Mutating a minibinder against the CC chemokine SCYA108

The target was the CC chemokine SCYA108 from Epinephelus, and the starting design was a helical minibinder of 76 residues.

Target sequence: MKTLVTLALLTLICYLRHSSGTAAVDAVTKDGCCPGVLQRKIPKGFVKDIVNIPNNCHPKAMVFTTVCDEKYCIDADWTWAQIRQEEFNTSKSDFNIHKCAKKGQNV

Starting design: SENLLRNFLREFEENYREFSRRYRETMERKERRKQQAGNNPEAAEAADEDEAELDMLKEMFQKQFEEMILSFLASL

Predicted structure:
């Protein structure tokens, strides 16, 4: 059995999850709510879509969808997010211009 | 098997090479815009956008690597 390799890889996964912003992807509930929000700047070229969550959800959030279909729960009361949403709604030319990572391209 | 490990390492090298290339290109663009900015708000805003891109590239690679590890573990 490859017990040491498995333990090392699981430890590495834990480290990667601790250091990455995966919470936004895992946070969107079946009801479309976000249990928590981030103040994370997402570059225009990686943004495919921006939608507000339902009004009965708390905390208030915008769900940013990236070109890789990763979803981020962004604080809807954050000035940066409000400006980015306005830019998205008025001028889409700088949005959704980057390619996703190679993993999705090989399927 | 040896083929599983070999394929994993090959995929990792390819993904890391592409990540490193994009990261370096974005970093160089950020530095050029910062040097050109002076007191120009548009150039400074573009450099801040480049910084956000660097963070996103890092996260994308980390997520991709996690998925590769999980896939490899599932195949053991």
């Amino acid at each position: 059995m490859k017990t040491l390799v498995t333990l090392a890889l699981l430890t590495l996964i834990c480290y990667l999850r601790h250091s990455s912003g995966t919470a936004a992807v895992d946070a969107v509930t079946k009801d479309g709510c976000c249990p928590g929000v981030l103040q994370r700047k997402i570059p225009k070229g990686f943004v495919k879509d921006i939608v507000n969550i339902p009004n009965n959800c708390h905390p208030k959030a915008m769900v940013f969808t990236t070109v890789c279909d990763e979803k981020y729960c962004i604080d809807a009361d954050w000035t940066w997010a409000q400006i980015r949403q306005e830019e998205f709604n008025t001028s889409k030319s700088d949005f959704n211009i980057h390619k996703c990572a190679k993993k999705g391209q090989n399927v | 098997s040896e083929n599983l490990l070999r394929n994993f390492l090959r995929e990792f090298e390819e993904n890391y090479r592409e990540f490193s290339r994009r990261y370096r290109e974005t970093m160089e663009r950020k530095e050029r815009r910062k040097q050109q900015a002076g007191n120009n708000p548009e150039a400074a805003e573009a450099a801040d956008e480049d910084e956000a891109e660097l963070d996103m590239l890092k996260e994308m690679f980390q997520k991709q690597f996690e998925e590769m590890i999980l896939s490899f573990l599932a195949s053991l």

Structures and binding changes alike were computed, not measured, and reflect how a prediction model judged each variant's interface.

The binder lay against the target along its second helix. At one end, binder E49 paired with target R84. In the middle, binder A52, E53, M56, L57 and M60 covered a patch formed by target K41, I42, P43, F46 and C68, while binder E59 paired with target R40. At the other end, binder F65, I69, L70, F72 and L73 met the greasy face of the target's N-terminal helix, and binder E66 paired with target R17. Each variant was made from the best design so far, the incumbent, and compared with it.

1. L73T changed a leucine near the end of the second helix that rested against target T6, L9 and L10. The prediction came out about level, and the starting design remained the incumbent. The smaller threonine kept T6 and L9 but let go of L10, suggesting that this last contact contributed little.

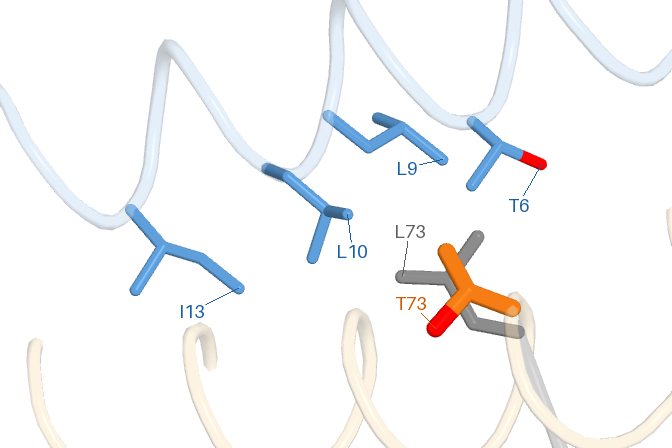
L73T beside target T6, L9, L10 and I13, with the old side chain gray, the new one orange and target residues blue. In every panel, a dashed line is a polar contact in that particular model; the description keeps to bonds found in a majority of the models.

2. E49D was combined with E67R, both in the second helix. Binder E49 had touched target P43, hydrogen-bonded to the K44 backbone and paired with R84, while binder E67 sat near the like-charged target E70. The variant came out ahead in the prediction, and both mutations were carried forward. The shorter aspartate kept the glutamate's contacts and also nestled against target K44, and the arginine grazed target Q105 and N106. A closer fit or relief of charge repulsion could explain the gain.

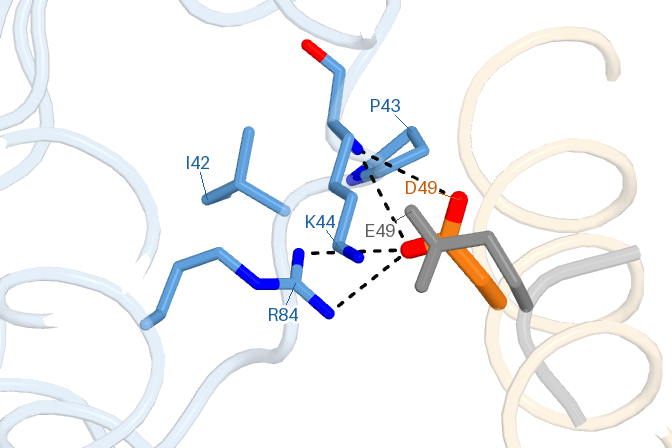
E49D with target I42, P43, K44 and R84.

3. E59W and R67Y put aromatic rings on the second helix. Binder E59 had formed a salt bridge with target R40, and binder R67 had only brushed target Q105 and N106. The variant scored far below the incumbent and was dropped. The model could not place it reliably on the target, leaving no new contacts to read. Losing the acid opposite R40 was a plausible cause, though the tyrosine might have shared the blame.

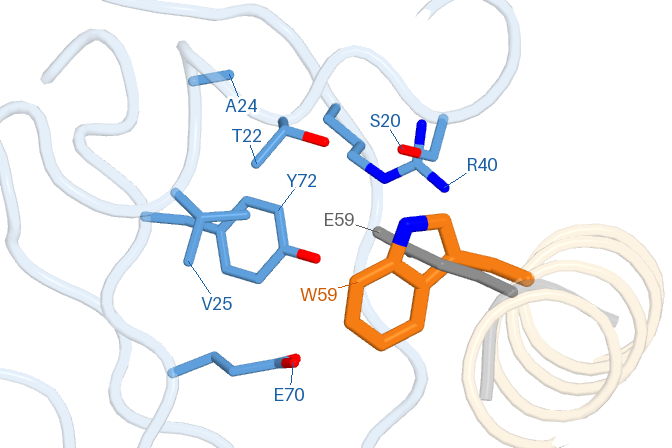
E59W with target S20, T22, A24, V25, R40, E70 and Y72.

4. N15A and R33Y altered first-helix residues that had no consistent contact with the target. The modelled interface improved, and this variant became the incumbent. Neither new residue engaged the target, although binder E45 gained salt bridges to target K44 and R84. Any effect was presumably indirect, perhaps through how the binder's helices sat together, and could not be assigned to either mutation.

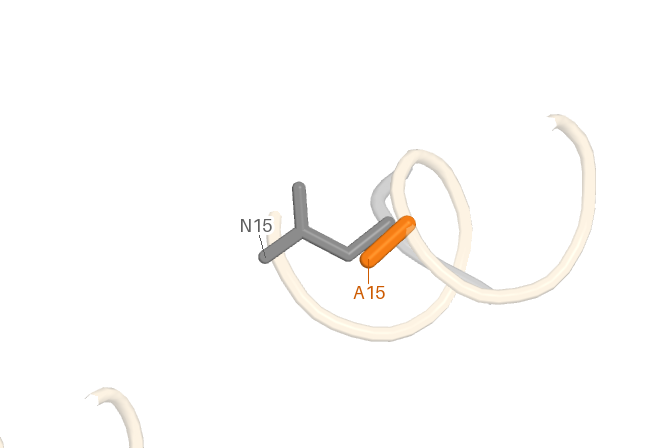
N15A, with no target residue near enough to be drawn.

5. A52V came with R67K. Binder A52 had fitted against target K41 and P43, and in the current incumbent binder R67 lay against the like-charged target K102. The pair fell far behind in the prediction and was discarded. The valine added a contact with target I42 and the lysine made no lasting contact, while the salt bridges from binder D48 to target K41 and binder E45 to target R84 disappeared. A branched side chain may have wedged this end of the helix away, but the valine was not tested alone.

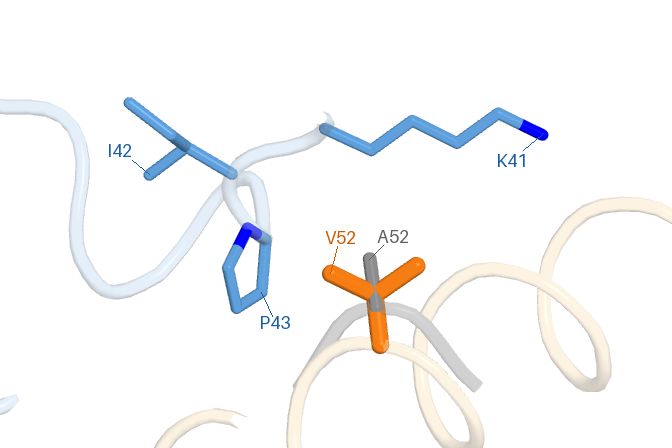
A52V with target K41, I42 and P43.

6. E59F, made alone, replaced the glutamate that paired with target R40. The modelled interface deteriorated sharply, so E59 stayed. The ring leaned on target S20, and binder D55 took over the pairing with R40, apparently without making up the loss. Together with the E59W variant, this suggested that the position needed its negative charge, had little use for a bulky ring, or both.

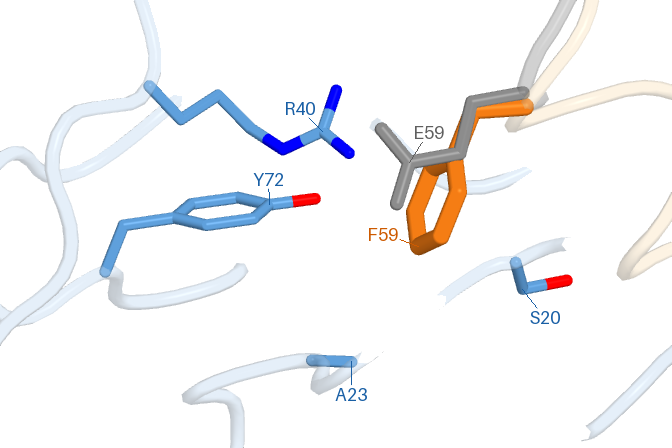
E59F with target S20, A23, R40 and Y72.

7. L57D and F65Q made two hydrophobic positions polar. Binder L57 had rested on target F46, and binder F65 on target L12 and L16. This variant scored below the incumbent and was not kept. The aspartate only skimmed F46, and the glutamine only skimmed L16. Polar groups are poor partners for greasy surfaces, so either mutation could have cost useful packing.

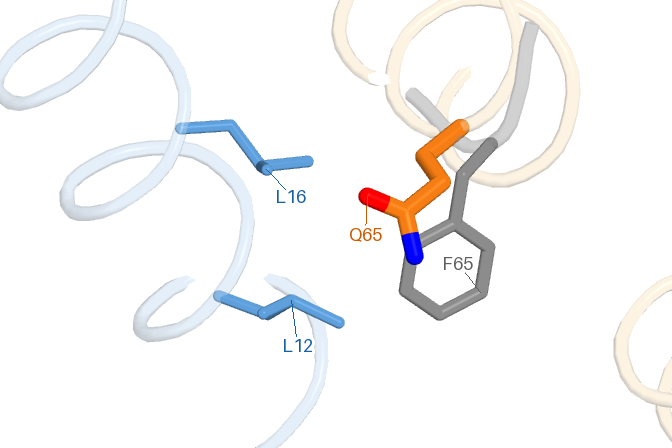
F65Q with target L12 and L16.

8. E45S was paired with M60F. Binder E45 had bridged to target K44 and R84 while lying near the like-charged E87, and binder M60 had touched target F46. The prediction put the variant far behind, and the incumbent stood. The serine lost touch with the target, whereas the phenylalanine reached both F46 and C68. Farther along, binder F65 slipped off target L12. The lost charge pairs or a rigid ring shifting the helix could have been responsible.

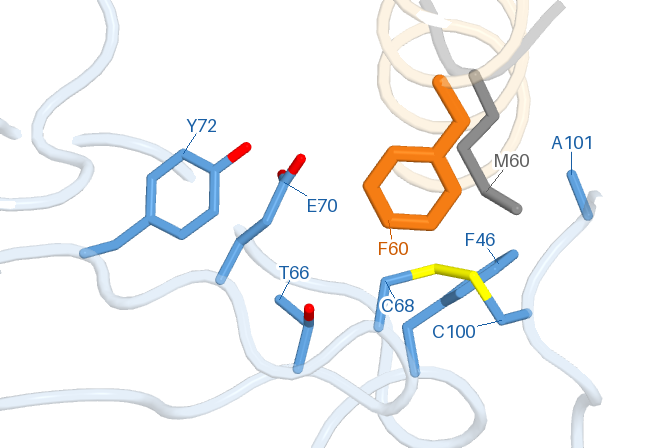
M60F with target F46, T66, C68, E70, Y72, C100 and A101.

9. Q62F and Q64R replaced two second-helix glutamines. Binder Q62 had grazed target S19 and S20, and binder Q64 had no regular partner. The variant scored about even with the incumbent, which was retained. The phenylalanine found nothing to hold, and the arginine just brushed target Q105. Both positions seemed peripheral enough to accept these larger side chains.

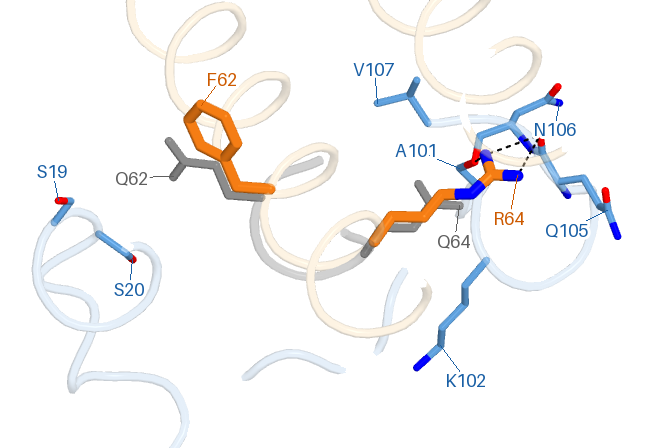
Q62F and Q64R with target S19, S20, A101, K102, Q105, N106 and V107.

10. A52I and Q62L changed the alanine against target K41 and P43 and the glutamine at the edge of target S19 and S20. The modelled interface deteriorated greatly, and neither mutation was adopted. The leucine made slight contact with target L16. Like valine before it, the isoleucine added target I42 while the bridge from binder D48 to target K41 vanished. The repeated pattern suggested a tight space at position 52, although both tests included a second mutation.

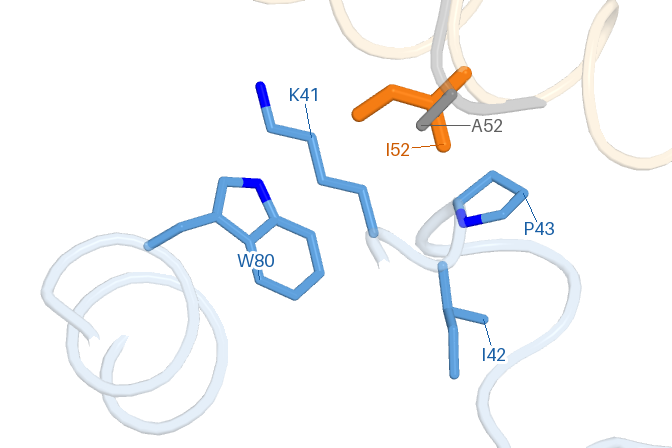
A52I with target K41, I42, P43 and W80.

11. R22Y in the first helix accompanied E53D in the second. Binder R22 had lightly touched target F46, H98, K99 and A101. Binder E53 had lain against target P43, F46 and H98 and hydrogen-bonded to the histidine. The variant landed far below the incumbent and was set aside. No trustworthy bound arrangement emerged. Aspartate may have been too short to span the glutamate's partners, but a clash from the tyrosine was also possible.

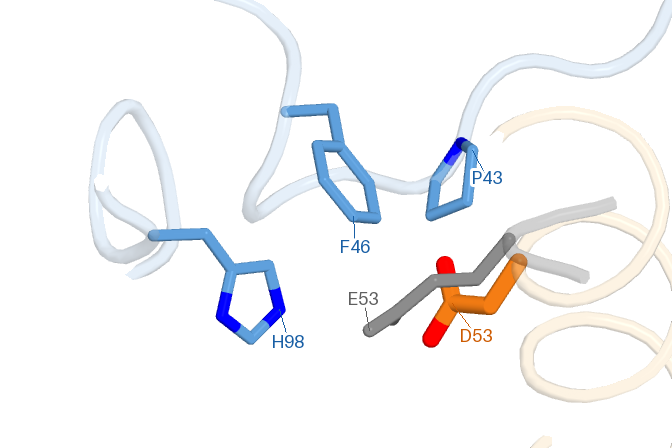
E53D with target P43, F46 and H98.

12. L57S and Q64E changed the leucine on target F46 and a glutamine with no stable target contact. The variant came out behind in the prediction, leaving the incumbent in place. The serine scarcely reached F46, and the glutamate only grazed target K102. Since position 64 had tolerated arginine, and the L57D variant had also lost ground, weaker hydrophobic cover of F46 was the likelier cause.

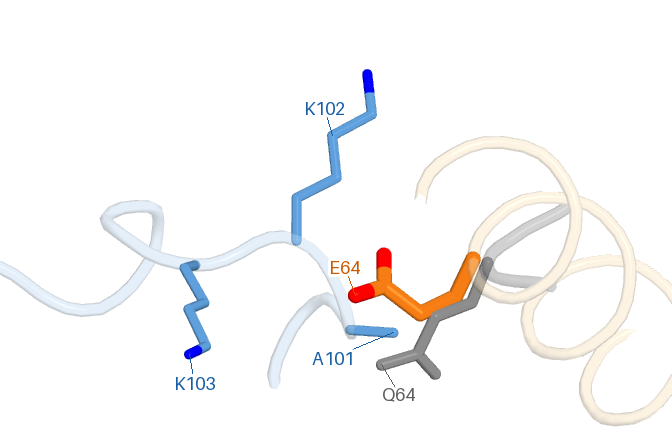
Q64E with target A101, K102 and K103.

13. S71E placed a charge at a second-helix position that did not engage the target. The modelled interface was essentially unchanged, and the serine was kept. The glutamate found no partner either, which probably explained the indifference. Binder E59 gained a hydrogen bond to target Y72, with no evident benefit.

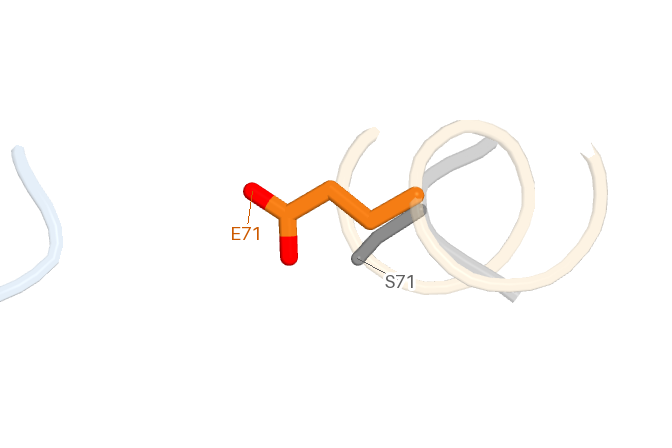
S71E, with no target residue close enough to appear.

14. A15S revisited the first-helix alanine, which had no persistent target contact. The prediction hardly moved, so the alanine remained. The serine also stayed clear of the target, and either small side chain seemed acceptable here.

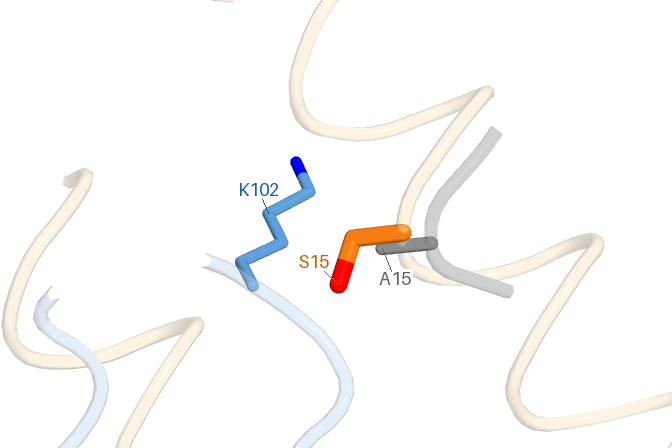
A15S with target K102.

15. M60F was combined with K63Q. Binder M60 had rested on target F46, and binder K63 had formed a salt bridge with target E70. This variant scored far below the incumbent and was rejected. The ring touched target F46, C68 and K102, and the glutamine hydrogen-bonded to K102 instead of pairing with E70. Both M60F variants had thus fared badly despite added contacts, hinting that flexible methionine fitted better. Each had also given up a charged residue, however, so the ring's role stayed uncertain.

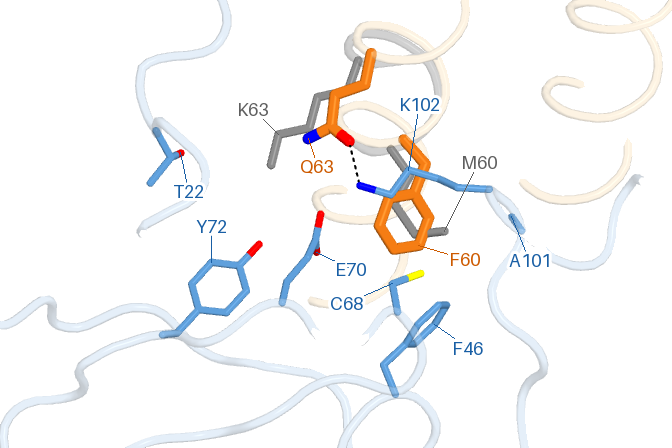
M60F and K63Q with target T22, F46, C68, E70, Y72, A101 and K102.

16. F61Y added a hydroxyl to a second-helix ring that had no dependable target contact. The variant came out ahead in the prediction and became the incumbent. The tyrosine settled against target A101, binder Q64 joined it there, binder M60 reached target C68, and binder L76 met target K2. The more polar ring may have suited the edge of the target's C-terminal loop. Binder E45 lost both salt bridges, so its bridge to target R84, also missing from several weaker variants, was apparently not essential.

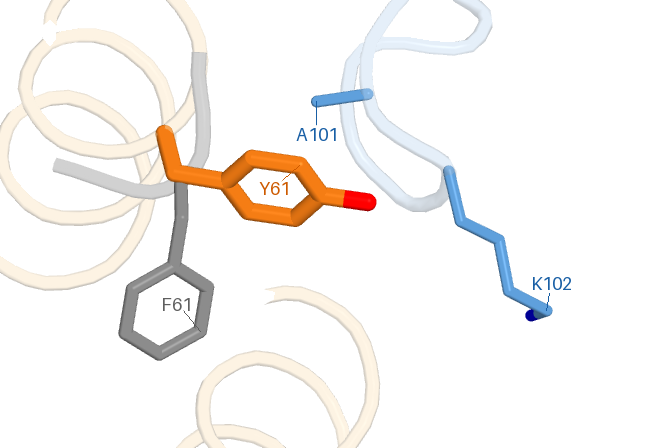
F61Y with target A101 and K102.

This last incumbent was the best design overall, carrying N15A, R33Y, E49D, F61Y and E67R. It scored far above the starting design, and its interface was predicted with confidence.

Final design: SENLLRNFLREFEEAYREFSRRYRETMERKERYKQQAGNNPEAAEAADDDEAELDMLKEMYQKQFERMILSFLASL

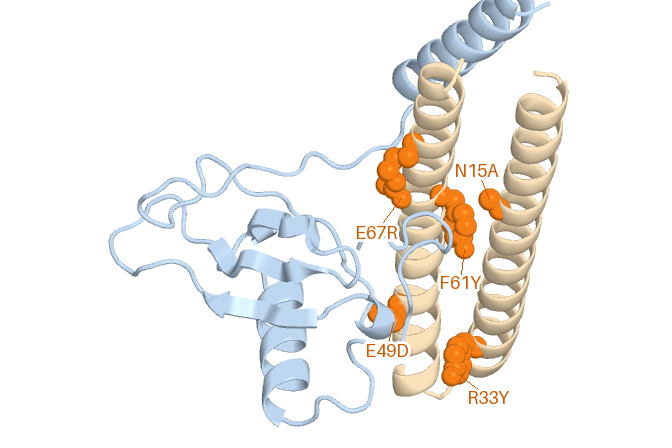
The final complex, with the target pale blue, the binder pale orange and the side chains that differ from the start as orange spheres.

Against this target, the predictions favored a long helix with hydrophobic anchors flanked by matched charges. Binder M56, L57 and M60 covered the patch around target P43 and F46, with a small alanine at position 52 and a full-length glutamate at 53 reaching target H98. Binder I69, L70, F72 and L73 covered the target's N-terminal helix, though threonine was tolerated at 73. Binder acids at 48, 49, 59 and 66 faced target K41, R84, R40 and R17 respectively, and binder K63 faced target E70. The gains came from F61Y beside target A101, from E49D with E67R, and from the first-helix pair, whose effect the contacts left unexplained.

The clearest thing to avoid was an aromatic ring in place of binder E59. On the weaker evidence of paired mutations, the predictions also disfavored branched residues at binder position 52, polar ones at 57 or 65, phenylalanine at 60, and E53D with R22Y. Extra contacts alone were a poor guide, since several variants gained them and still fell far behind in predicted binding.